Nanobody variants against a Bacteroidota Ryr domain protein

The surface this nanobody covers is mostly helical, edged by strands and a loop, and mixes hydrophobic with polar side chains. It belongs to a ryanodine receptor Ryr domain-containing protein from Bacteroidota, possibly a single domain of it. All structures and outcomes here are computed rather than measured, so real binding may differ.

Target sequence: MLNPEETEAQFEQRWWELMNQMRERFGKKPDLNALLLLIGVQELGQGAGPFTKEQKQDLMHIATCRLFSLSGYYEQEFVDEDGWPHYKLIRPVPFSNLKEQERMLKWHMLEYFDAFLREEE

Starting nanobody: QWQLVESGGGLVQAGGSLRLSCTASGFTFRIYFMGWYRQTAGNEREWVAFITDDGDPYYADSVKGRFTISRDNAKNTVYLQMNSLKPEDTAVYYCAASRDAFFVLGLYWGQGTPVTVSS

Here is the predicted structure of the unmutated complex.
């Protein structure tokens, strides 16, 4: 579950701050898919591309798995010969509505990015 | 182009059965998790079931024991067998695809197939 001490207003403030930092760094506010692709490219560590359409889907999947490994839903199994990490679902997720899943995603993104962006200040 | 097409919905009396189908095209079906959601007017989409790429099914408590999800990778198709239908199962049923268990990030949804269960 998300941080139980955090109010909805505090969560929304953290999200707005992250989006502003992304706009300042990259020239625009990304949508969630763009953030996933960014995270996937960082986790792969092989530069910015080019990537095929199917590779971009794989990168967004890698990002999702990396994010949800922070709370123990996914675990990295191995890195293949081409350097791509592979994850396995190891714990059932709470299957509430899609709105709650989106909030979970945003919370994990906040945790992931805090170490990168705040250290660069 | 990435598509999901649902079929098999209709009008059925309580206690009856329906089998929903969802046929996928434009992506590598066998590596995706496939799921079913449903929605009534004025409400958010409610999870019903999903099946992993390895074929492991998961169900919401409200349908467990009555609904069965399955997949046929050769036909790029996922099925929802709905038995012992109740009026509260009335909804538009949506097929969804995701590379993982988090369907909010699922990039592909069908148009929905309506199911009406009369008492």
């Amino acid at each position: 579950m998300l941080n139980p001490e955090e109010t909805e207003a505090q969560f929304e403030q953290r999200w707005w701050e992250l989006m502003n930092q992304m706009r300042e760094r990259f020239g625009k506010k990304p949508d969630l898919n763009a953030l996933l692709l960014l995270i996937g490219v960082q986790e792969l560590g092989q530069g910015a591309g080019p990537f095929t359409k199917e590779q971009k889907q794989d990168l967004m999947h890698i990002a999702t798995c990396r994010l949800f490994s922070l709370s123990g839903y996914y675990e990295q199994e191995f890195v293949d010969e081409d350097g791509w990490p592979h994850y396995k679902l190891i714990r059932p997720v709470p299957f509430s509505n899609l709105k709650e899943q989106e909030r979970m995603l945003k919370w994990h993104m906040l945790e992931y990015f805090d170490a990168f962006l705040r250290e660069e200040e | 182009q990435w598509q999901l097409v649902e079929s098999g919905g209709g009008l059925v009396q309580a206690g009856g059965s329906l089998r929903l189908s969802c046929t996928a095209s434009g992506f590598t079906f066998r590596i995706y998790f496939m799921g079913w959601y449903r929605q009534t007017a004025g409400n958010e989409r409610e999870w019903v079931a999903f099946i992993t790429d390895d074929g492991d099914p998961y169900y919401a408590d409200s349908v467990k024991g009555r609904f069965t999800i399955s997949r046929d990778n050769a036909k790029n198709t996922v099925y929802l067998q709905m038995n012992s239908l109740k009026p509260e199962d009335t909804a538009v049923y949506y097929c969804a695809a995701s590379r993982d268990a988090f369907f909010v990030l699922g990039l592909y949804w069908g148009q929905g197939t309506p199911v009406t269960v009369s008492s």

Numbering runs sequentially along each chain, without an antibody scheme. Target residues are marked as such; all others are the binder's. Each candidate is made from the baseline, the best design so far.

1. Does F33→S + F102→W leave the target bound more firmly than the baseline does? No, less firmly, by prediction. In CDR1, serine gives up a faint touch on target Y74 and L89. In CDR3, tryptophan leaves target T64 and Y74 for target F95 and Q101. Either edit could be responsible.

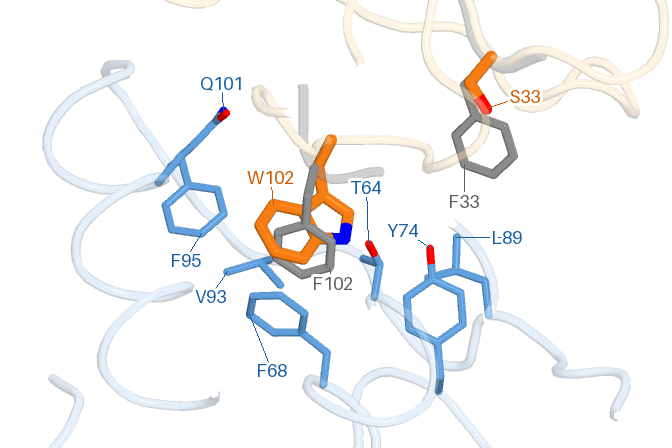
F33→S + F102→W near target T64, F68, Y74 and L89, with old side chains gray, new ones orange and target residues blue. Each close-up shows one of several predicted models, with close polar atoms joined by dashes; a bond that most other predictions lack is treated as absent in the text.

2. Could you tell me whether L107→D + Y108→F improves affinity? Yes, predicted affinity improves, and this becomes the baseline. Both CDR3 positions previously graze target Q57 and now make no steady contact, while framework Y37 gains a hydrogen bond to target Q101. The benefit may therefore be indirect.

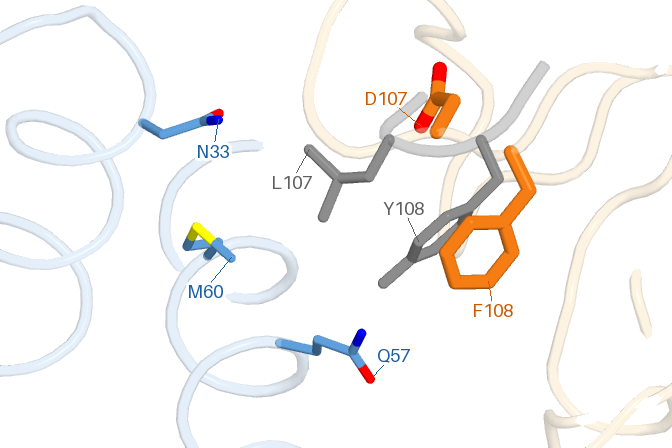
L107→D + Y108→F beside target N33, Q57 and M60.

3. What's the effect of R99→Y + A101→L on binding? Strongly negative, as modelled. In CDR3, R99 forms a salt bridge with target D58 and lies against target H61; tyrosine meets target M60 instead. Leucine reaches more hydrophobic surface but loses alanine's backbone hydrogen bond to target Y74. The added packing apparently cannot replace these polar links.

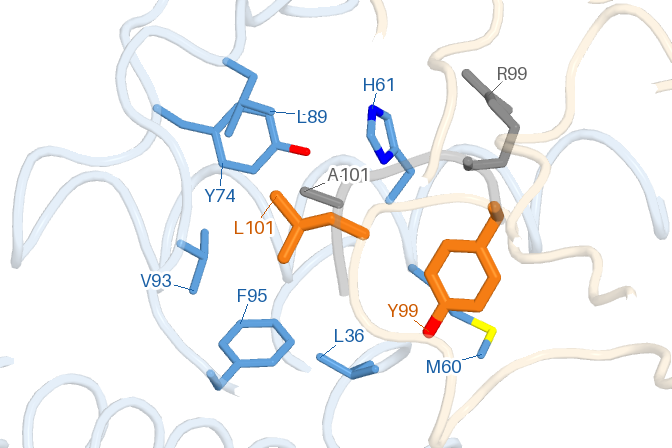
R99→Y + A101→L among target M60, H61, Y74 and L89.

4. Could you check whether R99→N + F102→M gives the target a stronger partner? No, a far weaker one is predicted. Asparagine stays with target H61 but has no charge to pair with target D58. Methionine keeps target T64 and F68, trading target Y74 and V93 for Q101. This candidate cannot separate the two effects.

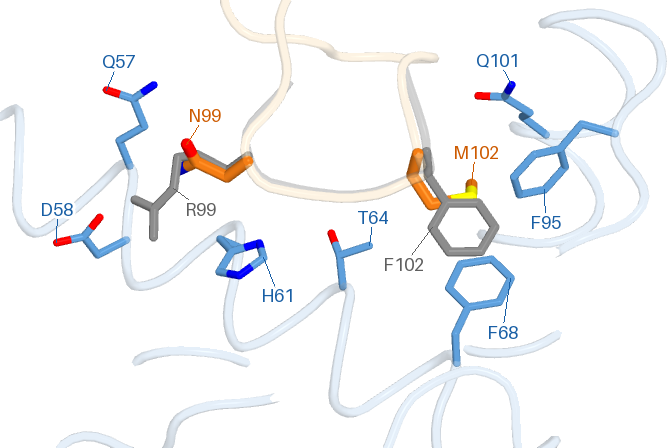
R99→N + F102→M with target D58, H61, T64 and F68.

5. Does binding get worse or better with D56→I + R99→Q? Worse, the prediction suggests. Glutamine still rests against target H61, but arginine's salt bridge and backbone hydrogen bond are gone. In CDR2, position 56 stops grazing target K88, and nearby D54 loses its salt bridge to that lysine. Lost charge pairing is a plausible cause.

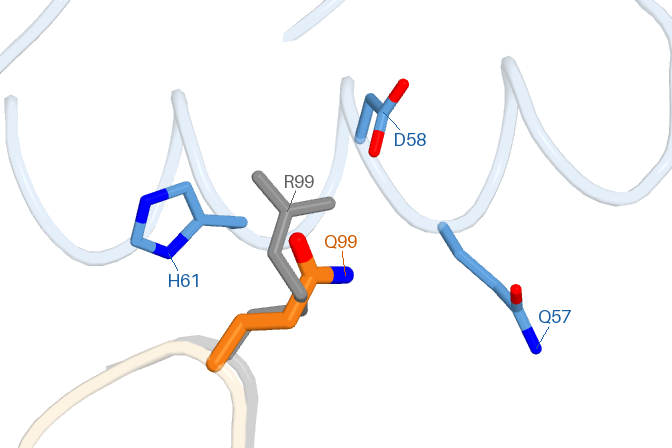
R99→Q beside target Q57, D58 and H61.

6. What is the expected affinity change for R99→Y + V104→F? A large decrease. In the baseline, R99 pairs with target D58, and V104 in CDR3 sits against target Q101 and E102. The candidate cannot be placed reliably on the target, so there are no new contacts to interpret.

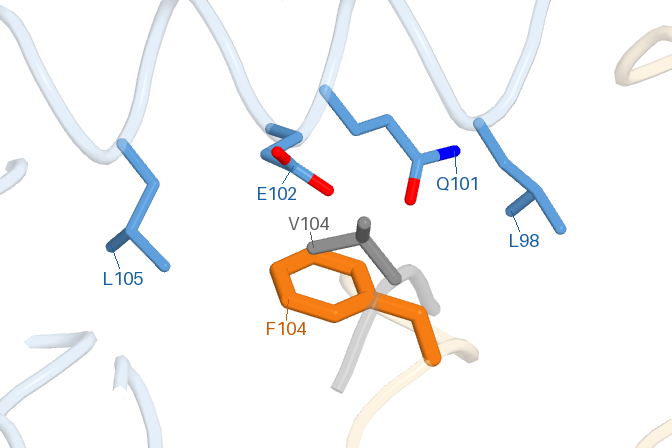
V104→F near target L98, Q101, E102 and L105.

7. I'm curious: does D100→Y hold the target more firmly than the baseline? No, far less firmly, by prediction. This CDR3 aspartate hydrogen-bonds to target H61 and nestles against target T64. With tyrosine, no trustworthy bound arrangement emerges, perhaps because a ring is too large for the site.

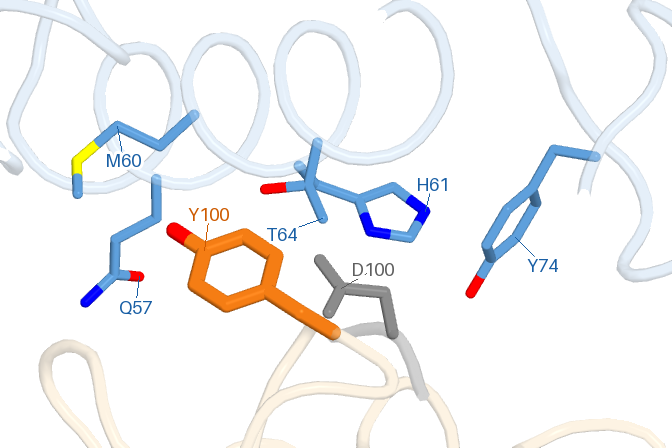
D100→Y with target H61, T64 and Y74.

8. Does F102→W + V104→W improve affinity? No, computed affinity drops. W102 reaches target Y73 and P94 but leaves target T64. W104 only skims target Q101, where valine fits against both that residue and target E102. Salt bridges to target K88 and K99 also vanish, suggesting that the extra bulk shifts the binder.

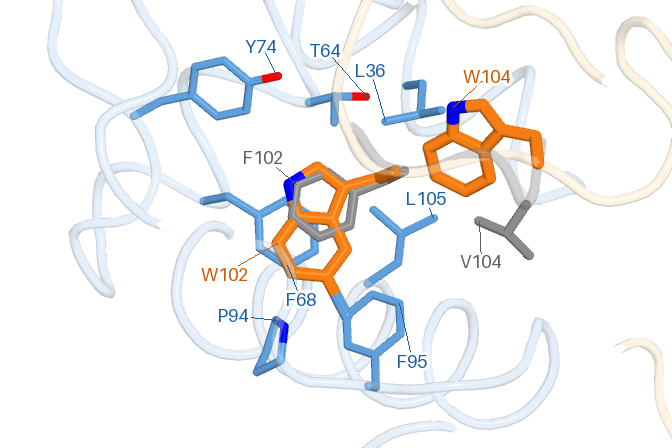
F102→W + V104→W among target T64, F68, Y74 and P94.

9. What is the predicted effect of R99→N on binding? Negative. Asparagine still touches target H61 but loses the backbone hydrogen bond there and the salt bridge to target D58; framework E44 also loses its bridge to target K99. Made alone, this edit suggests that arginine's reach and positive charge matter.

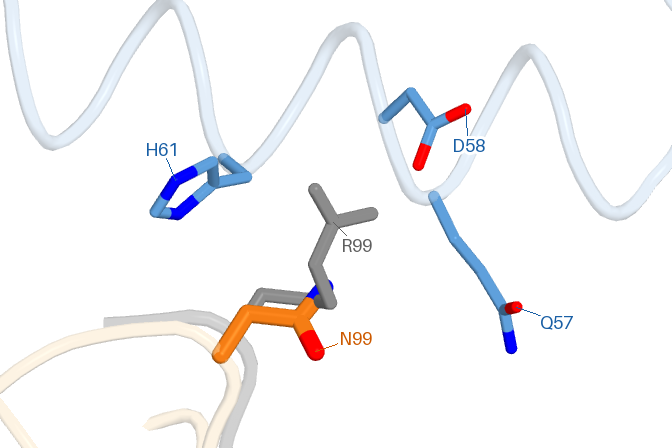
R99→N beside target Q57, D58 and H61.

10. Does F102→V give the target a stronger partner than the baseline? Yes, a stronger one is predicted, and the edit is carried forward. Valine keeps target T64 and F68 while releasing target Y74 and V93. Framework R45 now lies against target L98 with a backbone-to-backbone hydrogen bond, and E44 meets target N97 but loses its salt bridge. A compact side chain may let the binder seat better.

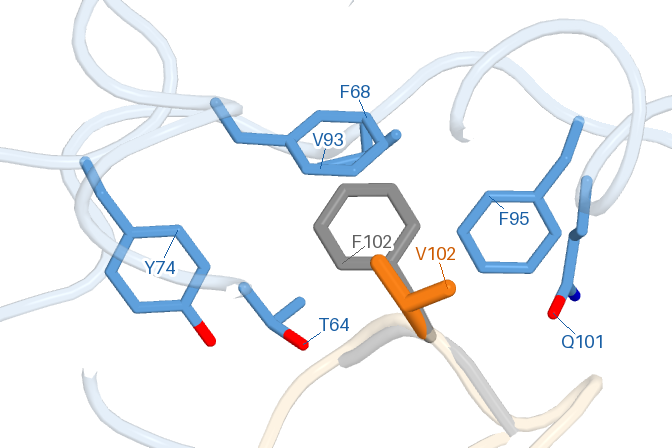
F102→V with target T64, F68, Y74 and V93.

11. Can you tell me whether binding gets worse or better with T52→V? Far worse, as modelled. Threonine and valine alike only brush target L89 from CDR2, so direct contacts don't explain it. Elsewhere, R45 loses its hydrogen bond to target L98, D54 its bridge to target K88, and A101 its contact with target L89. The threonine hydroxyl may help shape the loops.

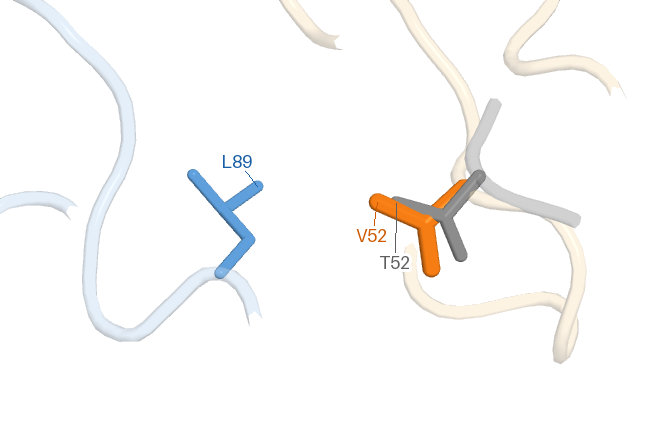
T52→V next to target L89.

12. What affinity change is expected for R99→L + D100→E? A large decrease. Leucine cannot pair with target D58 and hardly reaches target H61. The longer glutamate keeps the hydrogen bond to that histidine but no longer fits closely against it or target Y74. Both edits may contribute.

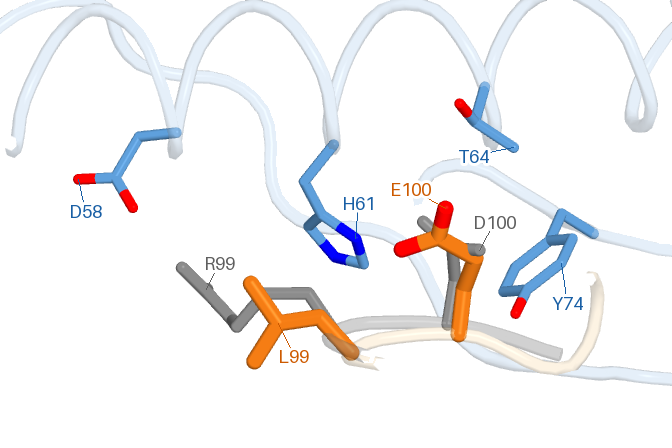
R99→L + D100→E among target D58, H61, T64 and Y74.

13. Is the target bound more firmly with D100→N + F108→Y? Yes, more firmly, by prediction, making this the baseline. Asparagine preserves aspartate's contacts with target H61, T64 and Y74 without the charge. The restored tyrosine hydrogen-bonds to target Q57, and D107 settles against the same residue. These additions could explain the gain, though neither edit is tested alone.

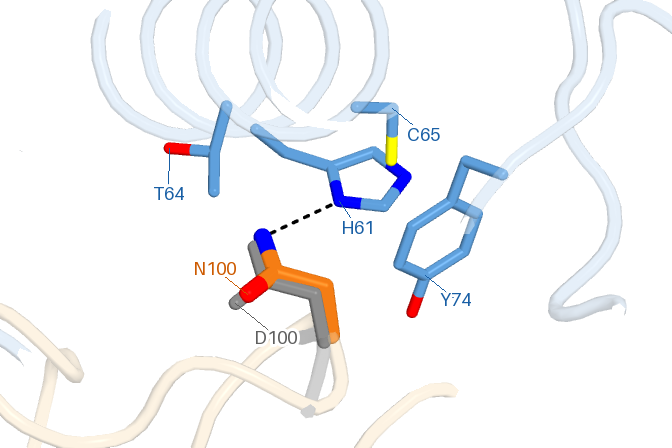
D100→N with target H61, T64, C65 and Y74.

14. Could you say whether N100→D + D107→I improves affinity? No, predicted affinity drops sharply. Aspartate keeps target H61 and T64 but loses target Y74, and isoleucine leaves target Q57. V104 also loses its contact with target L98 and its backbone hydrogen bond to target Q101, hinting at a wider rearrangement of CDR3.

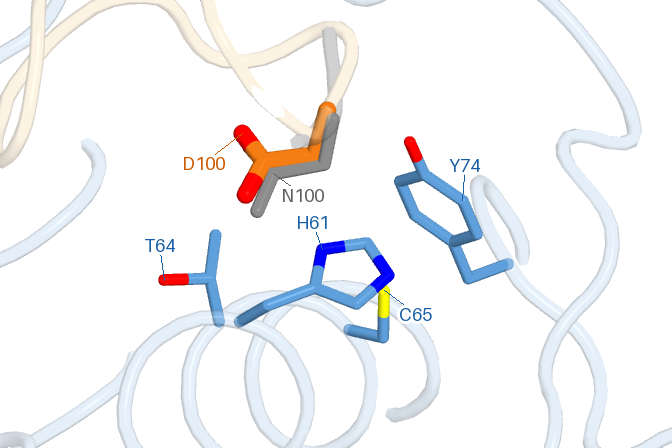
N100→D with target H61, T64, C65 and Y74.

15. What effect does R99→T + N100→F have on binding? A strongly negative one, as computed. The edits replace the side chains that engage target D58 and H61, and the prediction finds no dependable placement for the binder. As with tyrosine earlier, a ring at position 100 may not fit.

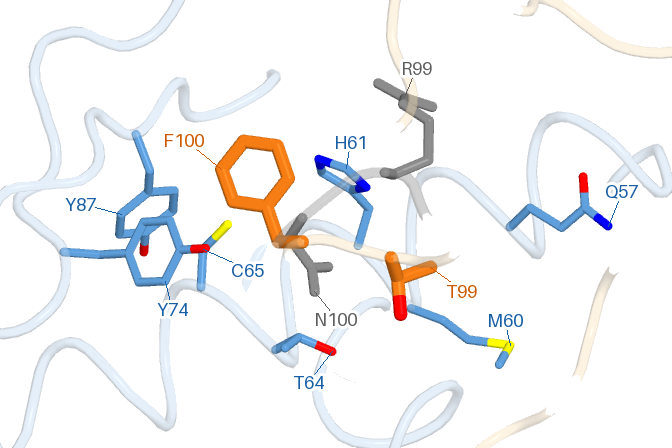
R99→T + N100→F near target Q57, H61, T64 and Y74.

16. Would N100→S + V102→H give the target a stronger partner? No, a much weaker one is expected. Serine retains the hydrogen bond to target H61 but loses close packing there and at target Y74. Histidine keeps valine's neighbors and adds a hydrogen bond to target T64, while V104 parts from target L98 and D107 from target Q57. Hydrogen bonding seems not to make up for poorer fit.

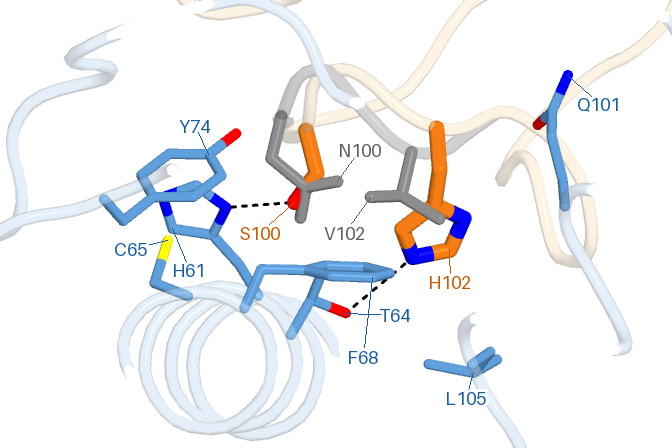
N100→S + V102→H among target H61, T64, F68 and Y74.

17. Is binding worse or better with F33→V + F103→S? Much worse, the prediction says. Valine loses the light touch on target Y74 and L89, serine in CDR3 keeps the backbone hydrogen bond to target Q101, and D107 leaves target Q57. These modest changes hardly explain the drop; one or both rings may support the binder's own loops.

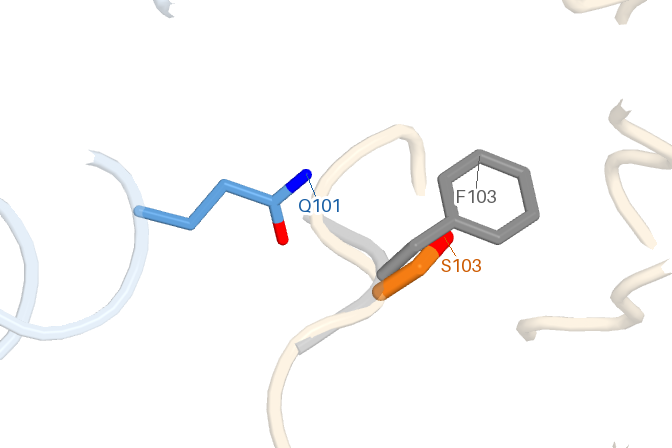
F103→S beside target Q101.

18. What is the expected affinity change for V102→L + Y108→Q? A decrease. Leucine keeps target T64 and F68 and extends to target L105, but glutamine loses tyrosine's hydrogen bond to target Q57. R45 also lets go of target L98. The lost bond, the added bulk or both may be responsible.

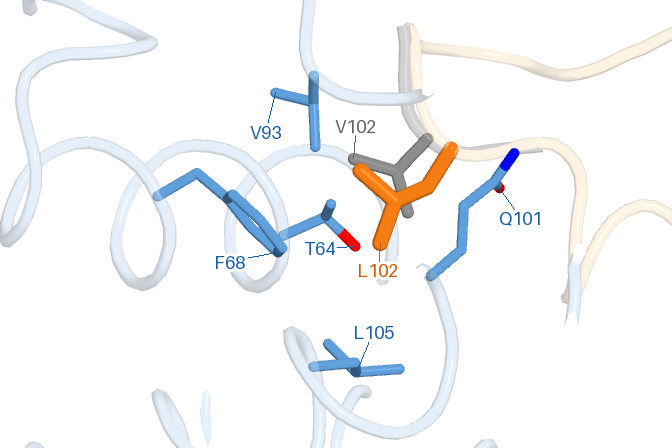
V102→L with target T64, F68 and L105.

The best design overall is candidate 13, predicted to bind far better than the start. It carries D100→N + F102→V + L107→D, with position 108 back to tyrosine.

Final nanobody: QWQLVESGGGLVQAGGSLRLSCTASGFTFRIYFMGWYRQTAGNEREWVAFITDDGDPYYADSVKGRFTISRDNAKNTVYLQMNSLKPEDTAVYYCAASRNAVFVLGDYWGQGTPVTVSS

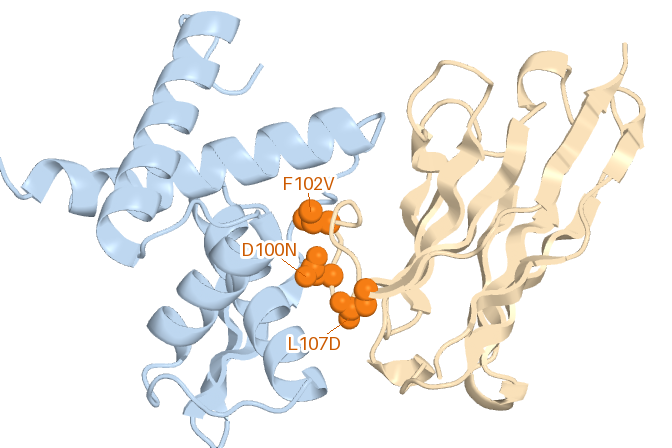
The whole final complex, target pale blue and binder pale orange, with side chains that differ from the start as orange spheres.

What does this target want from a binder? The predictions favor an interface carried by CDR3: arginine at 99 to pair with target D58, a short polar asparagine at 100 against target H61, and a compact valine at 102 against target T64 and F68. In the favored design, backbone hydrogen bonds tie A101 to target Y74, and F103 and V104 to target Q101. Binder L105 covers target L32, L36 and L105, polar D107 and Y108 meet target Q57, and framework Y37, R45 and W109 surround target L98.

The predictions disfavor replacing R99, placing a ring at 100, and swapping T52 for valine despite its slight contact. On the less certain evidence of paired edits, they also favor keeping F33 and F103 and avoiding larger side chains at 101, 102 and 104.